# Side-chain edits in a minibinder against an archaeal HEPN domain-containing protein

Target sequence: MNLPKEFNYFINAGIIRKIKPDFQKSEFLVEESDRAFRGLNKRLDLMGIDKDNANSIIKDCYDLMMELIKAKLFLDGYSSSGNFSHEAEVSYLKELNFSENEISFMNELRRNRNSINYYGKLFDEEYADKVVNFAKKVYPSLKKIIGGKK

Starting minibinder sequence: SEEIVRELAAALVRVLRRDEQNREFLFGLVAMMEAGDPALEQEIQGNIEDKMDDLMSDLSRRQRRRYGQEAHEIRNSPRQGKAMMRRLERMVRQ

In silico complex, binder last:
């Protein structure tokens, strides 16, 4: 199972630092992610997943979930910066009580998204579909955590 | 090709020389590799992949296109990845 380092490791390493909670930044990120999620769902409904859009869909799913994790970090008084900030952000899912399987999927998705951006790897429709289904489960959970039942 | 790999290593060394945290992570990773603990092999491979991705993110788009195939092979091969990390450590310490 491919898990990130624990969140506390990144605090001790200076990658995650404590800040005054930033509610305006959090709200902005949630609004951006909501627009992205609605846009993505429209594209999926109209076009489905194919060989030409699989990589784009994977990246879009990753980005909108990461925006919500960052939104929660800002609410909770944390900021991330520098190298490995994405791994640190993924590790926060454990503090939000996501399962090890969910965290492992997100950590693998982080690495696969890097493979798209830095190495030009092409993924297929089957993996993109798994990522979409993961996002449809995780996105509402993150929204609920951010939006009220803290 | 070996020439592309040599050029890639030189480019990554220039990235490493600009960032002390990046160098310190590399030194810690190589030390972990040299300890030889079989229980750590998956963690080592993950750290190598993450370090390669981090270094590649600081290259230009033109450089990523030029080195991408070789860098991807190195990233995904435990033997080649370890060799590259050792090579980078040696070059940076000079």
């Amino acid at each position: 199972m491919n898990l990130p380092k624990e969140f506390n490791y990144f605090i001790n390493a200076g990658i995650i630092r404590k800040i005054k909670p930033d509610f305006q930044k959090s709200e902005f990120l949630v609004e951006e992610s909501d627009r992205a999620f609605r846009g993505l769902n429209k594209r999926l409904d109209l076009m489905g997943i194919d060989k030409d859009n699989a990589n784009s869909i994977i990246k879009d799913c990753y980005d909108l979930m990461m925006e919500l994790i960052k939104a929660k970090l800002f609410l909770d008084g944390y900021s991330s910066s520098g190298n490995f900030s994405h791994e640190a952000e993924v590790s926060y899912l454990k503090e939000l009580n996501f399962s090890e399987n969910e965290i492992s999927f997100m950590n693998e998705l982080r690495r696969n998204r890097n493979s798209i951006n830095y190495y030009g790897k092409l993924f297929d429709e089957e993996y993109a579909d798994k990522v979409v289904n993961f996002a449809k489960k995780v996105y509402p959970s993150l929204k609920k955590i951010i939006g009220g039942k803290k | 090709s070996e020439e592309i790999v040599r050029e890639l290593a030189a480019a990554l060394v220039r990235v490493l020389r600009r960032d002390e945290q990046n160098r310190e992570f590399l030194f810690g990773l190589v030390a972990m590799m040299e300890a030889g603990d079989p229980a750590l092999e998956q963690e080592i491979q993950g750290n190598i992949e993450d370090k390669m991705d981090d270094l590649m993110s600081d290259l230009s788009r033109r450089q990523r296109r030029r080195y991408g195939q070789e860098a991807h092979e190195i990233r995904n091969s435990p033997r080649q990845g370890k060799a590259m990390m050792r090579r980078l450590e040696r070059m940076v310490r000079q």

The site on the target, an archaeal HEPN domain-containing protein, included a helical stretch bearing Arg110, Arg111, Asn114, Ser115, Tyr118 and Tyr119, and a loop bearing Asn83 and Phe84. The 94-residue binder met it mainly through helices 3 and 4, with helix 2 reaching the loop. All structures, and all judgments of whether an edit strengthened, weakened or maintained binding, came from computation rather than measurement. Each design was compared with the parent sequence, meaning the best one at that point.

## Binder helix 3 at target Arg111 and the Asn83–Phe84 loop

The edit p.Glu49Ile ranked far better than the starting sequence. Binder Glu49 had only grazed target Arg111, forming no salt bridge despite their opposite charges, whereas isoleucine packed against it. Binder Gln42 also gained contact with target Met1, and binder Asp54 with target Phe84. A nonpolar residue probably suited the aliphatic part of the arginine better than an unpaired carboxylate did. The edit was carried forward.

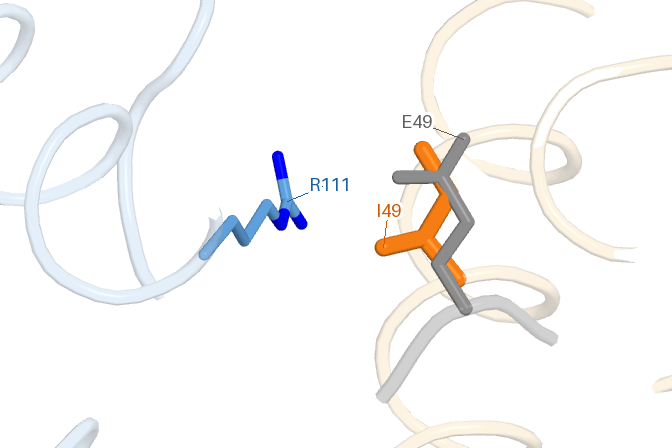
The p.Glu49Ile edit beside target Arg111, with the old side chain in gray, the new one in orange and the target in blue. The close-ups each come from a single predicted structure, whose polar contacts are dashed; the text follows the consensus of the predictions, so the two can differ.

With p.Asp58Lys, computed binding went up. The short aspartate had scarcely reached target Asn83, while lysine formed a hydrogen bond to it, and binder Asp54 lost its own hydrogen bond to that residue. The exchange suggested that a long, flexible donor was the better partner for this loop amide. Lys58 joined the parent sequence.

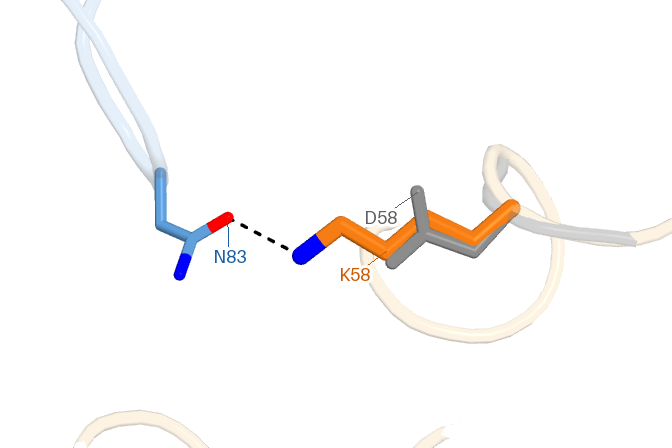
The p.Asp58Lys edit with target Asn83.

The p.Asp50Gln design scored far below the parent sequence and was set aside. Binder Asp50 had formed salt bridges with target Arg110 and Arg111, although it also lay near the like charge of target Glu87. The variant could not be placed reliably on the target, so its contacts were unknown. Losing the attraction to the arginines apparently cost much more than a neutral amide saved in repulsion.

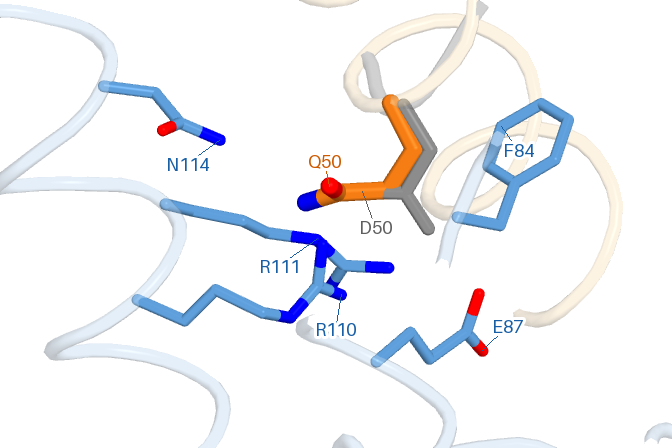
The p.Asp50Gln edit, overlaid on the parent pose, with target Phe84, Glu87, Arg110, Arg111 and Asn114.

The edit p.Lys51Leu was expected to enhance affinity and was retained. Both lysine and leucine made only marginal contact with target Phe84. Elsewhere, binder Gln21 came to rest against target Asn83 and binder Asn22 hydrogen-bonded to it, while binder Asp54 lost its packing with target Phe84. The contacts of position 51 itself did not explain the gain; an indirect effect on the seating of helix 2 was one possibility.

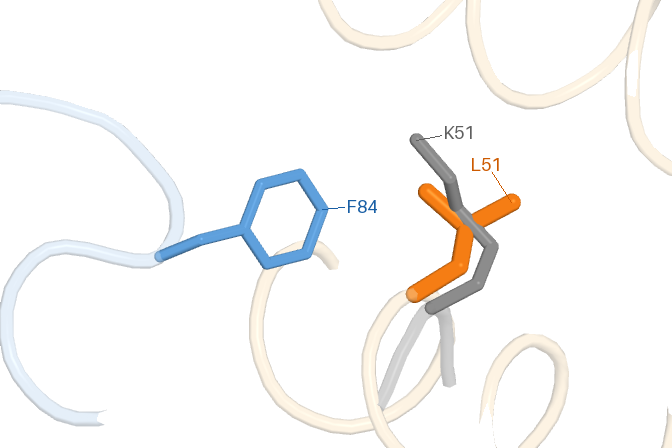
The p.Lys51Leu edit near target Phe84.

## Binder helices 3 and 4 along target Arg111 to Tyr119

The p.Met56Phe design was inferior by the score, so Met56 stayed. Methionine had lain against target Tyr119, and phenylalanine reached Tyr118 as well. Binder Asp53 gained contact with target Tyr118, and binder His72 with target Ser115 and Lys121. However, the backbone hydrogen bonds linking binder Met52 and Asp53 to target Tyr119 disappeared, as did the packing of binder Arg64 against target Tyr118. The rigid ring may have added contact at the expense of better-placed interactions.

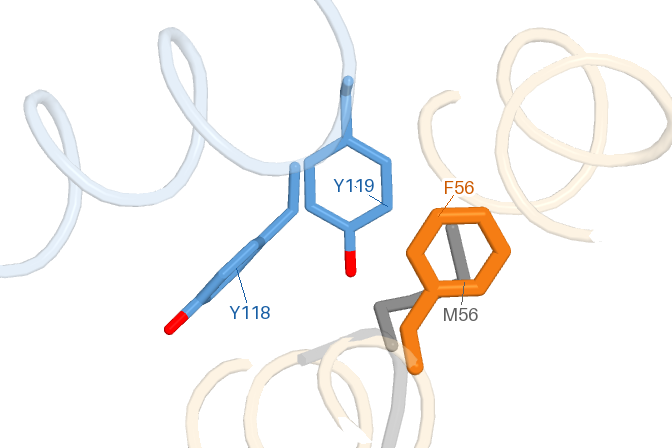
The p.Met56Phe edit with target Tyr118 and Tyr119.

On helix 4, p.Arg75Phe sent computed binding sharply down and was not kept. Binder Arg75 had hydrogen-bonded to the backbone of target Arg111 while leaning on target Tyr119. Phenylalanine, which has no side-chain donor, preserved only the packing. Target Tyr119 also lost its backbone hydrogen bonds with binder Met52 and Asp53 and its packing with Asp53, suggesting that the arginine helped organize its surroundings.

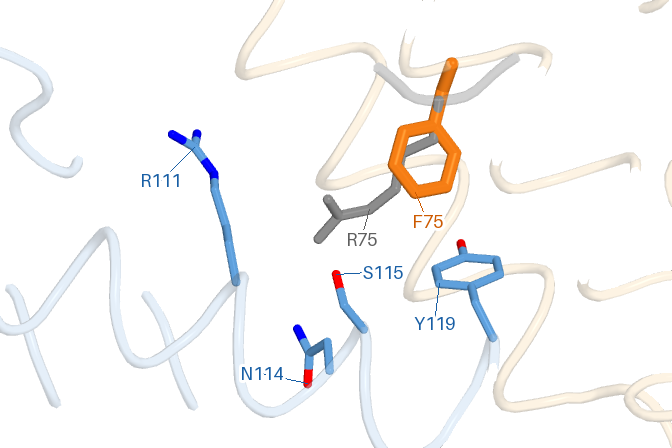
The p.Arg75Phe edit with target Arg111, Asn114, Ser115 and Tyr119.

At the same position, p.Arg75Asn ranked far worse than the parent sequence, which was left unchanged. Asparagine made a hydrogen bond to target Tyr119 but none to the backbone of target Arg111, and the backbone bond between binder Met52 and target Tyr119 was lost. Polarity alone seemed insufficient without the reach of arginine.

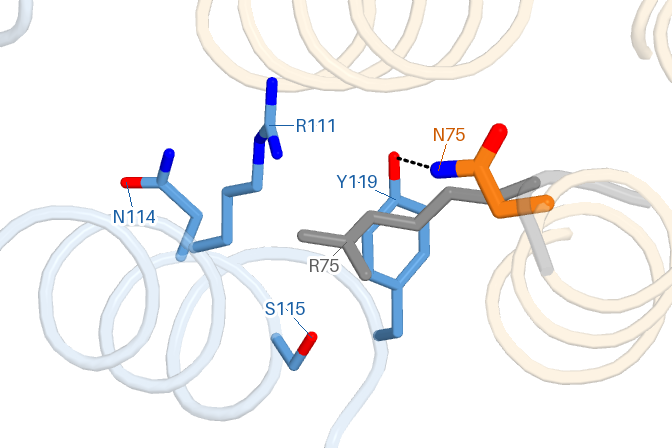
The p.Arg75Asn edit facing target Arg111, Asn114, Ser115 and Tyr119.

The edit p.Asp53Glu, on helix 3, was expected to reduce affinity greatly and was dropped. Binder Asp53 had both packed against and hydrogen-bonded to target Asn114 and Tyr119, with a backbone hydrogen bond to Tyr119 as well. With glutamate, the modelled binding arrangement was uncertain. Because the charge was preserved and only a methylene group added, the result pointed to a tight geometric requirement.

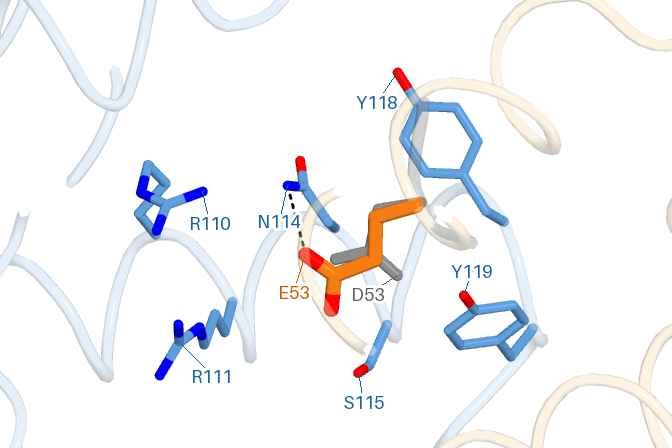
The p.Asp53Glu edit among target Arg110, Arg111, Asn114, Ser115, Tyr118 and Tyr119.

The design carrying p.Ser57Phe scored far below the parent sequence, and Ser57 remained. Serine and phenylalanine each packed against target Tyr118, so the contacts did not account for the drop. The position may have offered too little room for a large ring.

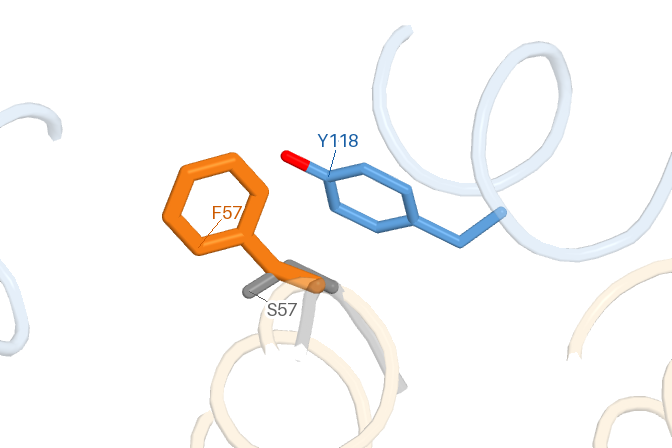
The p.Ser57Phe edit beside target Tyr118.

With p.Arg75Tyr, the design was greatly inferior by the score and was discarded. No dependable model of the complex emerged to compare with the arginine's hold on target Tyr119 and the Arg111 backbone. Tyrosine offered both a ring and a hydrogen-bond donor, but presumably lacked the flexibility, shape or charge needed here.

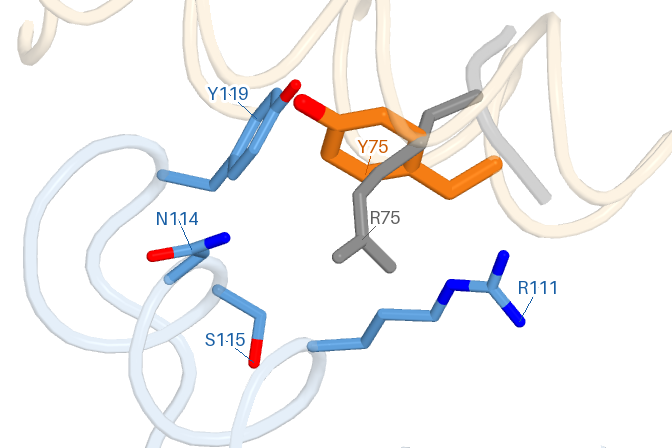
The p.Arg75Tyr edit, overlaid on the parent pose, with target Arg111, Asn114, Ser115 and Tyr119.

The edit p.Ile49Met left computed binding about level, and Ile49 was kept. Methionine only brushed target Arg111, where isoleucine had packed against it. Since both uncharged, nonpolar residues served similarly, the earlier gain at this position may have owed more to replacing glutamate than to the particular fit of isoleucine.

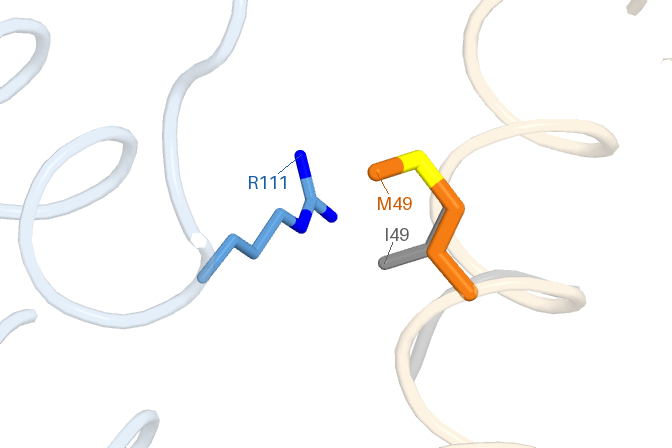
The p.Ile49Met edit with target Arg111.

The p.Asp53Trp design ranked far worse and was not carried forward. Its position on the target could not be predicted with confidence. Tryptophan removed the carboxylate that had engaged target Asn114 and Tyr119 and added considerable bulk. Together with the glutamate result, this suggested a space suited to a short polar side chain.

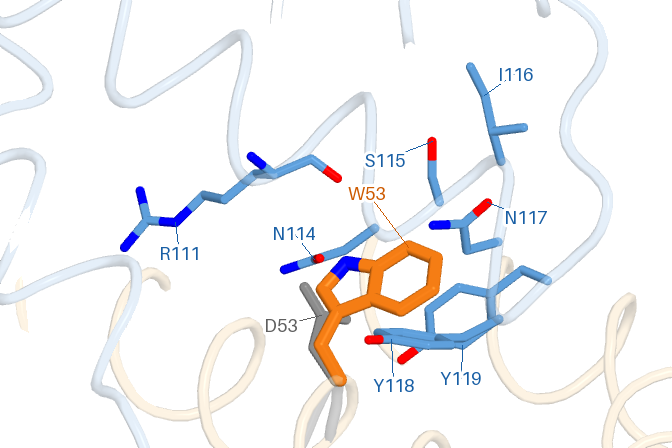
The p.Asp53Trp edit, overlaid on the parent pose, with target Arg111 and Asn114 through Tyr119.

For p.Arg75Val, computed binding went down steeply, and Arg75 stayed. Valine made no bond to the backbone of target Arg111 and hardly met target Tyr119, which also lost its backbone hydrogen bond with binder Met52 and its packing with binder Asp53. Aromatic, amide and small aliphatic replacements had thus all fared poorly, consistent with a need for the length and guanidinium group of arginine.

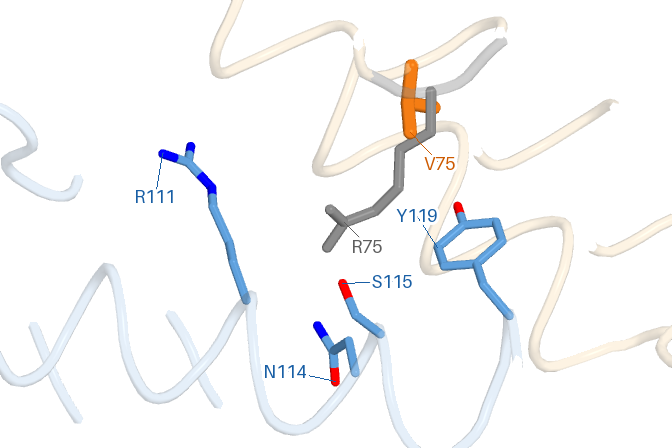
The p.Arg75Val edit near target Arg111, Asn114, Ser115 and Tyr119.

## Binder helix 2 at the target loop

The p.Asn22Leu design was superior by the score and became the parent sequence. Binder Asn22 had hydrogen-bonded to target Asn83, whereas leucine packed against both Asn83 and Phe84. Binder Asp54 regained its packing with target Phe84, while binder Gln21 ceased to pack against target Asn83. Nonpolar cover for the loop's aromatic ring plausibly outweighed the lost hydrogen bond.

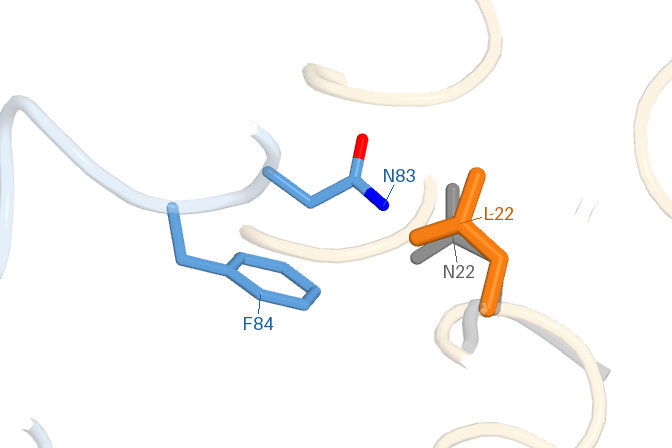
The p.Asn22Leu edit with target Asn83 and Phe84.

## Binder helix 4 beside target Tyr119 and Lys121

The edit p.His72Phe ranked about the same as the parent sequence and was not adopted. Histidine had rested on target Tyr119; phenylalanine kept that contact and added target Ser115 and Lys121. Either ring appeared adequate, and the broader contact brought no clear predicted benefit.

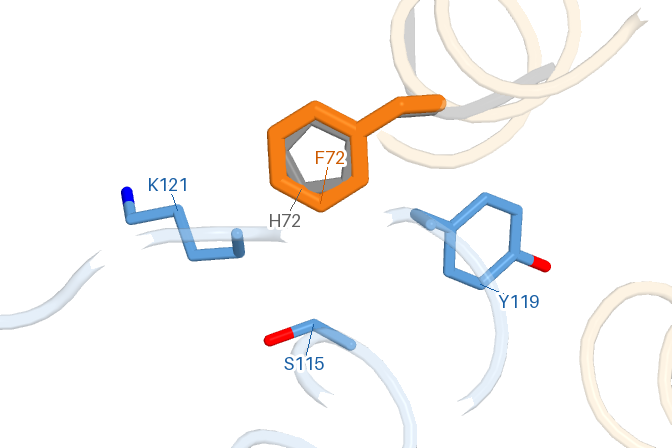
The p.His72Phe edit with target Ser115, Tyr119 and Lys121.

## The interface as a whole

The best design combined p.Asn22Leu, p.Glu49Ile, p.Lys51Leu and p.Asp58Lys. It ranked far better than the starting sequence, and its interface was predicted with confidence.

Final minibinder sequence: SEEIVRELAAALVRVLRRDEQLREFLFGLVAMMEAGDPALEQEIQGNIIDLMDDLMSKLSRRQRRRYGQEAHEIRNSPRQGKAMMRRLERMVRQ

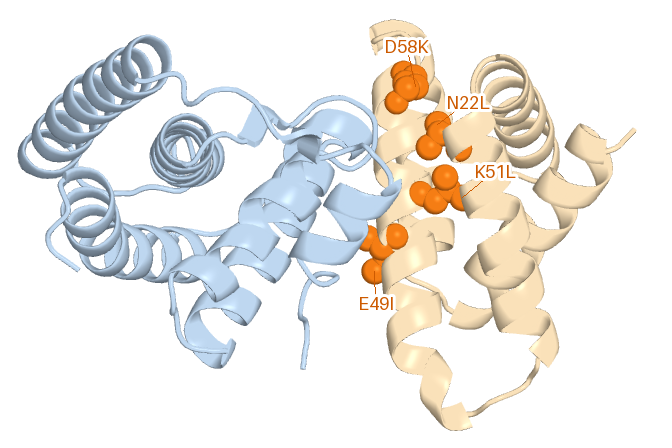
The final complex, with the target in pale blue, the binder in pale orange and side chains that differ from the start as orange spheres.

The predictions favored a polar center carried by three binder residues: Asp50 paired with target Arg110 and Arg111, the short Asp53 fitted to target Asn114 and Tyr119, and the long Arg75 spanning target Tyr119 and the Arg111 backbone. Around this center, they favored nonpolar side chains at binder position 49, beside target Arg111, and at positions 22 and 51, near target Phe84, along with a lysine at 58 to reach target Asn83. They disfavored neutralizing binder position 50, enlarging 53, replacing Arg75, or placing phenylalanine at 56 or 57 against the target's tyrosines.